# Interface edits in a minibinder against a DUF3606 domain-containing protein

The starting design was a 73-residue minibinder that sat with its second strand paired to a strand of the target and its first helix alongside. The target was a DUF3606 domain-containing protein from Alphaproteobacteria.

Target sequence: MAARQPIATAPKDGSKVTVYWTDGNGVMNESIAQYRSAERLKALGGDVDPNDIGWWAAIDGHTQKKIDPTSWRPASGDDDDDS

Starting binder sequence: SSITLRVPRKNVLMAERIIIELAKILREELEKRGFSLMVSFVDYGDSVRVRHDIYDKNGNLVYVFYIFIRKIN

Here is the predicted structure of the unmutated complex.
């Protein structure tokens, strides 16, 4: 049980972590997410849109959403086994 | 190519959910034909961009289209 930490302390190296964010209806959501930096976007090739920099959550295996999380905690090894 | 939907702010999340469900249907049909689909959402405040990237069986990006949700009121 890892305590939630302010998002400012989260790793921005592309590691997947659990984040907490509030949607437009005021509902708190828990998602697995990773930070996409300008450097990582540039490494994928093409033009870098500054609006794509930030935290991206997997909504499902083929859908992703840029989000604005407020807190995070480390992903456990068991999260990959829970579908 | 792009489509723009004008959506009242209170309905934006419902519109996003509908777009996700439509994308699931599209993805199933594309996969039968050897393609794949990835969908990404970016909220700019007054609008949401929903980008659809379609890849062929070799992983090449072959088509991109957008749905924009323009938030009204």
């Amino acid at each position: 049980m890892a305590a939630r930490q302010p998002i400012a302390t989260a790793p921005k190296d592309g590691s997947k972590v659990t984040v907490y964010w509030t949607d437009g209806n005021g509902v708190m959501n828990e998602s697995i997410a990773q930070y996409r930096s300008a450097e990582r976007l540039k490494a994928l090739g093409g033009d870098v849109d500054p609006n794509d920099i930030g935290w991206w959550a997997a909504i499902d295996g083929h859908t992703q959403k840029k989000i604005d999380p407020t807190s995070w905690r480390p992903a456990s090894g068991d999260d990959d086994d829970d579908s | 190519s792009s489509i723009t939907l004008r959506v009242p702010r209170k309905n934006v999340l419902m519109a996003e959910r509908i777009i996700i469900e439509l994308a699931k249907i599209l993805r199933e049909e594309l996969e039968k034909r050897g393609f794949s689909l990835m969908v990404s959402f970016v909220d700019y405040g007054d609008s949401v961009r929903v980008r659809h990237d379609i890849y062929d069986k070799n992983g090449n990006l072959v088509y991109v289209f957008y749905i924009f949700i323009r938030k009204i009121n």

Binder V39 and F41 made backbone hydrogen bonds to target H62, Q64 and K66, while binder S40 and V42 rested against target W56. Salt bridges joined binder E16 to target K65, and binder R49 to target D49 and D52.

All structures and binding changes were computed predictions, not measurements. Each mutant was built on and compared with the parent, meaning the best design up to that point.

## K24Y/S40Q/F41Y

Binder K24 grazed target D60, S40 lay against target W56 and Q64, and the F41 ring met target T63 and K65. K24Y/S40Q/F41Y was predicted to strongly disfavor complex formation and was dropped. Y24 and Q40 gained hydrogen bonds to target D60 and R36, respectively, but Y41 lost target T63, and the binder helix lost target N25, T63 and K65. The added hydroxyl at position 41 may have displaced the helix, although no edit was isolated.

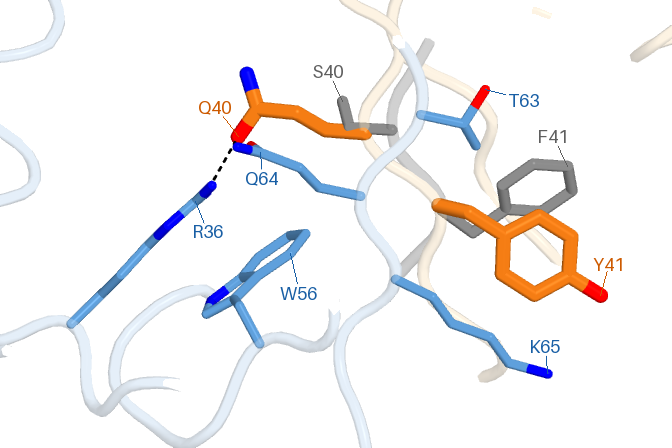
F41Y and S40Q, with old side chains in gray, new ones in orange, and target R36, W56, T63, Q64 and K65 in blue. Only one of the repeated predictions is pictured each time, with dashes for its possible hydrogen bonds; only those that persist from model to model count as bonds in the text.

## L13Y/V42Q/R49H

Binder L13 touched target D23, G24 and N25, V42 touched target W56 and K66, and R49 paired with target D49 and D52. The edits left a much weaker predicted binder, and the parent stayed. The mutant could not be placed reliably on the target. Histidine, shorter and mostly neutral, was plausibly a poor substitute for arginine beside the aspartates.

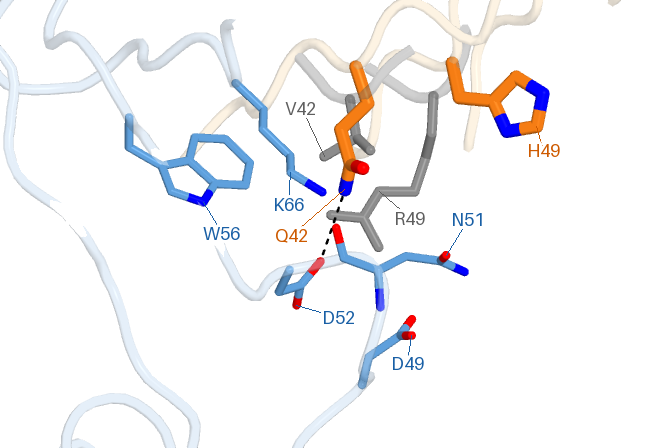
V42Q and R49H with target D49, D52, W56 and K66.

## V42T/Y44N

Binder V42 contacted target W56 and K66, and Y44 leaned on target N51. The computed outcome of V42T/Y44N was a less stable complex, so it was set aside. T42 kept the valine's contacts and S40 gained a hydrogen bond to target Q64, but N44 had no lasting partner and I20 lost target T63. Asparagine may have been too small to reach target N51.

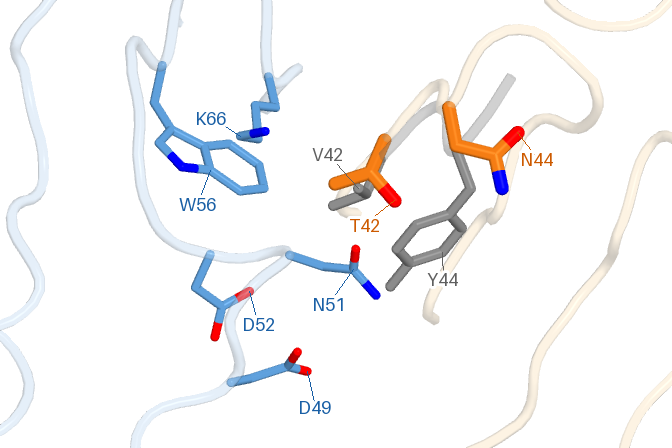
V42T and Y44N with target N51, D52, W56 and K66.

## L13I/K24M

Binder L13 lay across target D23, G24 and N25, and K24 brushed target D60. With L13I/K24M, the modelled binder held the target less firmly, and neither edit was kept. I13 reached only target N25, and M24 made no stable contact. A poorer fit of isoleucine or the loss of a positive charge near target D60 could have been responsible.

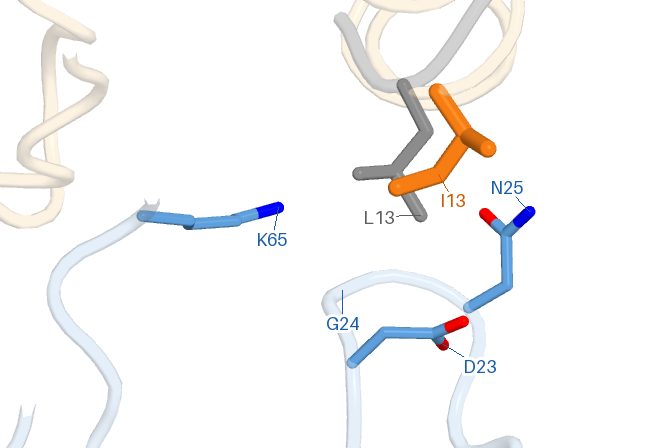
L13I with target D23, G24, N25 and K65.

## L13E/A15V

This mutant changed binder L13, which touched target D23 through N25, and A15, which had no regular partner. It hurt predicted binding and was discarded. E13 put a negative charge near target D23, and the E16 salt bridge to target K65 disappeared, while S40 traded packing for a hydrogen bond with target Q64. Charge repulsion was a likely contributor.

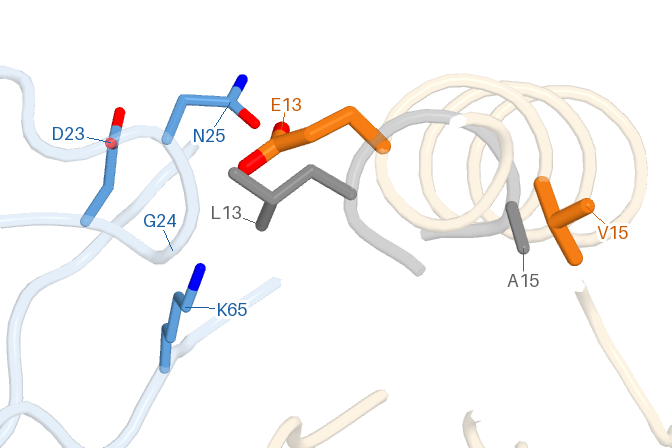
L13E and A15V with target D23, G24, N25 and K65.

## L13F/E16K/V39A

Binder L13 sat against target D23 through N25, E16 paired with target K65, and the V39 backbone bonded to target H62 and Q64. The mutant was predicted to be a far looser binder than the parent, which was retained. No dependable bound structure emerged. K16 might have repelled target K65, and alanine might have weakened the pairing strand.

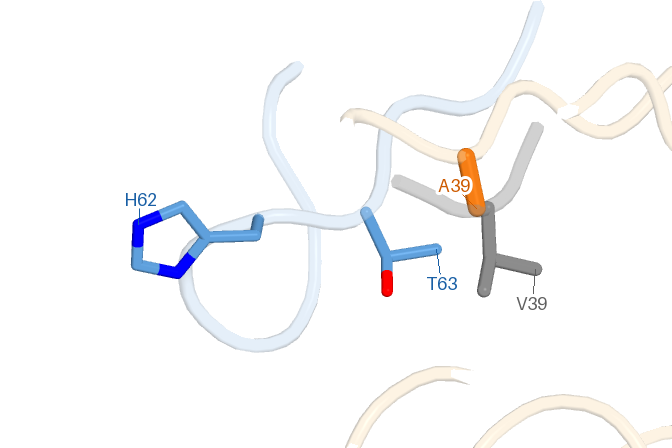
V39A with target H62 and T63.

## L13M/V39Y/V42L

Binder L13 met target D23 through N25, V39 paired with the target strand, and V42 touched target W56 and K66. L13M/V39Y/V42L likely disfavored complex formation by a wide margin and was not kept. Its placement was too uncertain to assign contacts. Valine suits strands well, so replacing it at positions 39 and 42 may have disturbed the pairing.

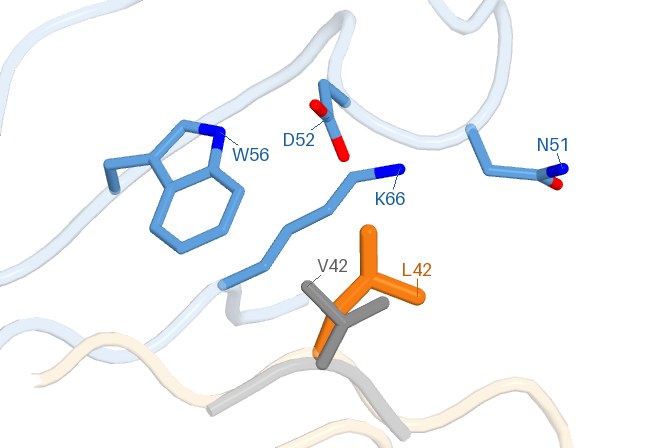
V42L with target N51, D52, W56 and K66.

## M38E/F68Y

Binder M38 rested on target H62, whereas F68 made no consistent contact. M38E/F68Y left a stronger predicted binder, which became the parent. E38 stayed against target H62 and added a hydrogen bond to it, although S40 lost its packing with target Q64. A carboxylate can accept a hydrogen bond from histidine, which may explain the gain, but a contribution from F68Y was not excluded.

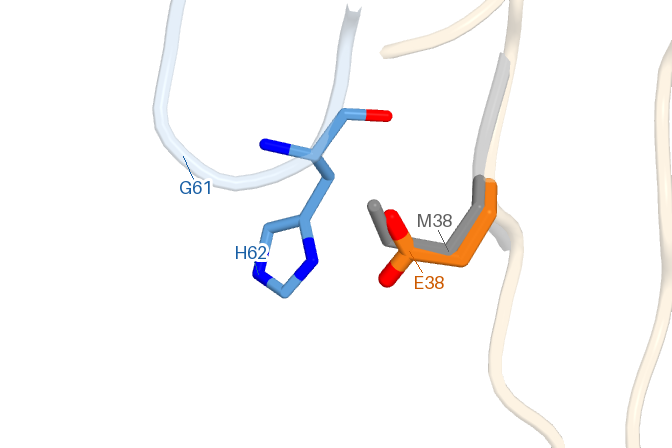
M38E with target G61 and H62.

## E28R/S40D/Y44L

Binder S40 touched target W56, Y44 touched target N51, and E28 had no regular partner. The predicted outcome was a more stable complex, and all three edits were carried forward. D40 and L44 kept the same partners and R28 gained none, so the contacts did not explain the improvement.

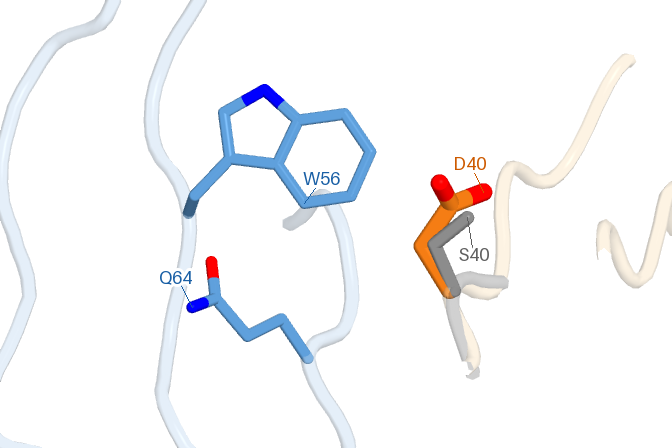
S40D with target W56 and Q64.

## E16L/F41L/R49H

Binder E16 formed a salt bridge with target K65, as R49 did with target D49 and D52, and F41 lay on target T63 and K65. With these edits, the modelled binder held the target far less firmly, and the parent stayed. L16 and H49 lost their partners. L41 kept the backbone pairing, but both it and I20 lost target T63, and L13 lost target D23 and N25. A new salt bridge from D40 to target R36 apparently could not offset the lost charge pairs and packing.

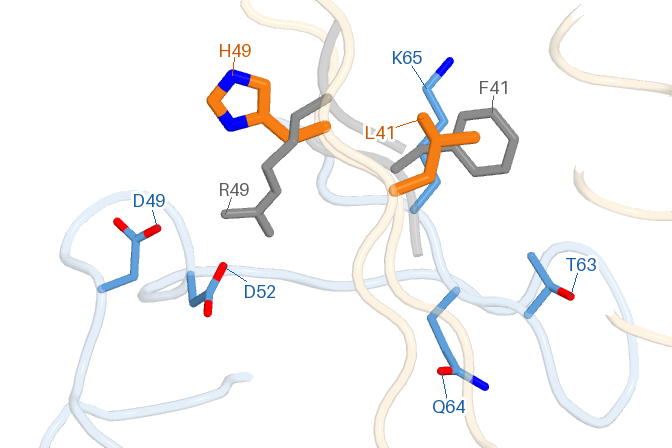
F41L and R49H with target D49, D52, T63 and K65.

## M14L/D40L/N60D

Of binder M14, D40 and N60, only D40 consistently touched the target, at W56. M14L/D40L/N60D left predicted binding about the same and was not adopted. L40 lay against target W56 and Q64, suggesting that this position could accommodate a nonpolar side chain.

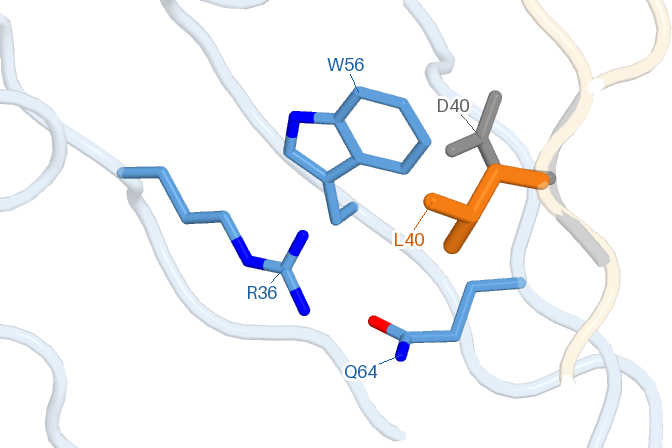
D40L with target R36, W56 and Q64.

## V42T/S47T/D53G

Binder V42 contacted target N51, W56 and K66 in this parent, while S47 and D53 had no stable contacts. The mutant was a tighter predicted binder than the parent and replaced it. T42 gave up target W56 but hydrogen-bonded to target D52. E38 also gained a hydrogen bond to target Q64 and D40 a salt bridge to target R36, while L13 lost target D23. Threonine may have helped by offering a hydroxyl on a valine-like shape. However, the bond to target D52 was absent in V42T/Y44N, so any benefit probably depended on the surrounding sequence.

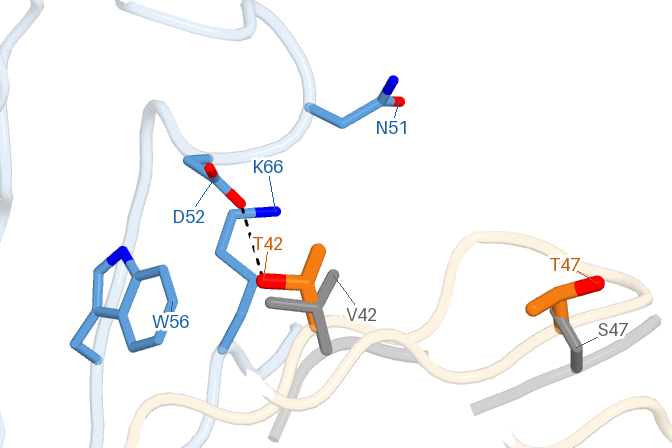
V42T and S47T with target N51, D52, W56 and K66.

## L13E/D40L/T42I

Binder L13 touched target N25, D40 paired with target R36, and T42 bonded to target D52. L13E/D40L/T42I was expected to greatly disfavor complex formation and was dropped. E13 only skimmed target N25, and L40 and I42 packed without the polar bonds. E38 left target H62 and paired with target R36, and I20 lost target T63. D40L had been tolerated earlier, which hinted at the other edits, but that earlier parent had no salt bridge at position 40 to lose.

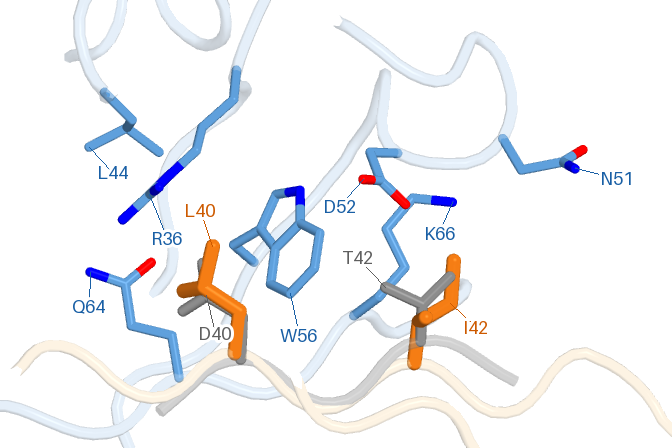
T42I and D40L with target R36, N51, D52, W56, Q64 and K66.

## L37A/L44M/R51K

Binder L37 grazed target H62, binder L44 touched target N51, and binder R51 bonded to the backbone of target G45. The edits left a weaker predicted binder and were not kept. The new residues made the same contacts as the old, leaving the decline unexplained.

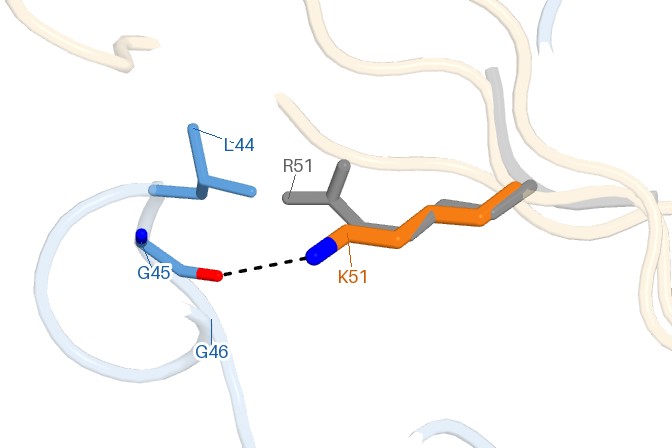
R51K with target L44, G45 and G46.

## V39Y/T42E

Binder V39 paired with target H62 and Q64, and T42 bonded to target D52 while touching target N51 and K66. The computed outcome was a greatly destabilized complex, so the parent stayed. No reliable binding arrangement was found. E42 may have repelled target D52, or tyrosine may have been too bulky at position 39.

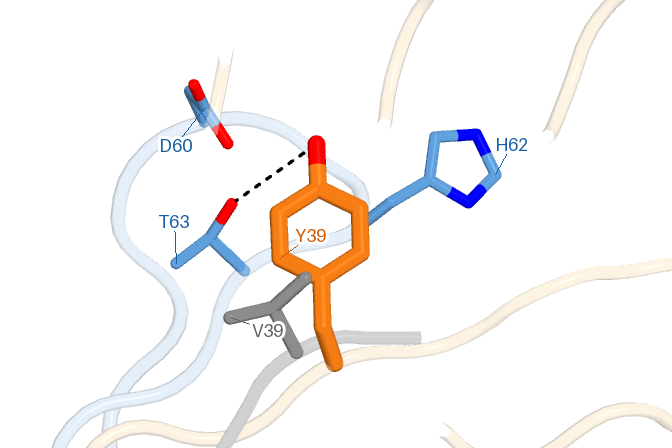
V39Y with target D60, H62 and T63.

## T4V/E21Q/L22D

Binder T4, in the first strand, and E21 and L22, in the helix, made no persistent contact with the target. With T4V/E21Q/L22D, the modelled binder held the target more firmly and became the parent. The new residues also lacked such contacts, so the interface offered no direct explanation.

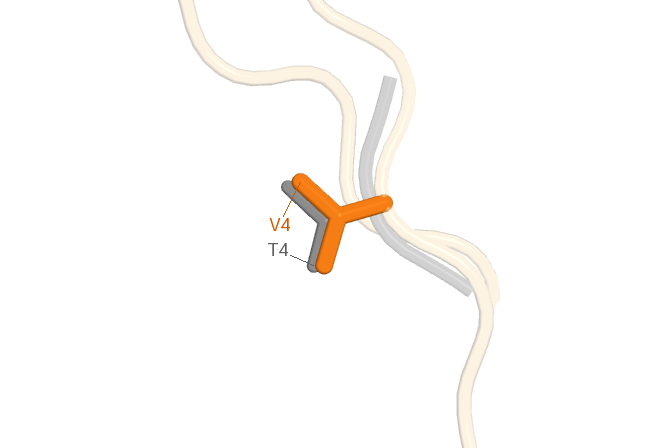
T4V, with no target residue near enough to be drawn.

## R28E/T42V/L44Y

These edits restored starting residues at binder R28, which had no regular partner, T42, which bonded to target D52, and L44, which touched target N51. They sharply hurt predicted binding and were discarded. V42 regained target W56 but lost target N51 and D52, while Y44 kept target N51 and E28 remained unengaged. Loss of the threonine hydroxyl was a plausible cause, though it was not tested alone.

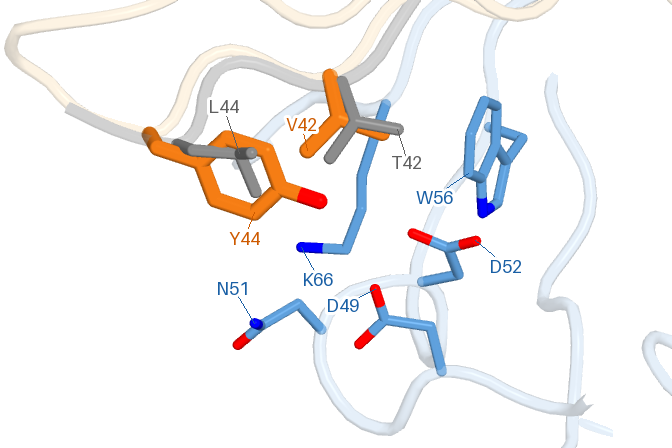
T42V and L44Y with target N51, D52, W56 and K66.

## L13N/V39Q/Y55R

Binder L13 touched target N25, V39 paired with the target strand, and Y55 bonded to the backbone of target L44. The mutant was predicted to bind far more loosely than the parent, which was retained. Q39 and R55 preserved the hydrogen bonds, but N13 hardly reached target N25. R27 and E38 both lost their hydrogen bonds to target H62, suggesting that the neighboring V39Q edit had disturbed this end of the interface.

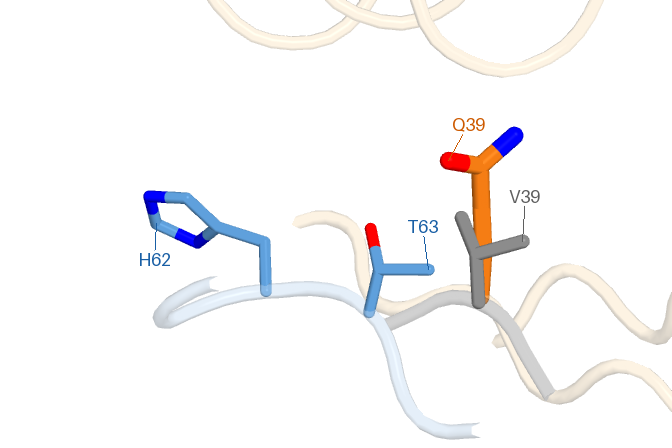
V39Q with target H62 and T63.

## The final design: T4V/E21Q/L22D/E28R/M38E/S40D/V42T/Y44L/S47T/D53G/F68Y

The best design combined M38E/F68Y, E28R/S40D/Y44L, V42T/S47T/D53G and T4V/E21Q/L22D. It was predicted to bind far better than the starting design, and its interface was modelled with confidence.

Final binder sequence: SSIVLRVPRKNVLMAERIIIQDAKILRRELEKRGFSLEVDFTDLGDTVRVRHGIYDKNGNLVYVFYIYIRKIN

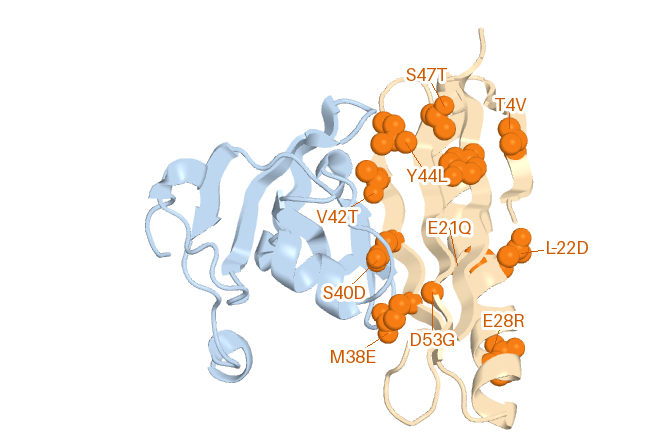
The final complex, with the target in pale blue, the binder in pale orange, and side chains that differ from the start as orange spheres.

Because every mutant combined edits, the preferences at single positions remained inferences. The predictions favored a binder strand paired with target H62, Q64 and K66, carrying valine at position 39 and phenylalanine at 41. Polar side chains flanked them: E38 for target H62 and Q64, T42 for target D52, and, at the more tolerant position 40, aspartate for target R36 and W56.

On the helix, the favored designs kept nonpolar L13 and I20 against target N25 and T63, acidic E16 opposite target K65, and R27 at target H62. Elsewhere, they placed basic R49 beside target D49 and D52, binder L44 against target N51, and the hydrogen-bond donors R51 and Y55 at the backbone of target G45 and L44.

The predictions disfavored mutants that removed the charge of binder E16 or R49, replaced L13, V39 or F41, shortened position 44 to asparagine, or put glutamate at position 13 or 42, close to the target's aspartates.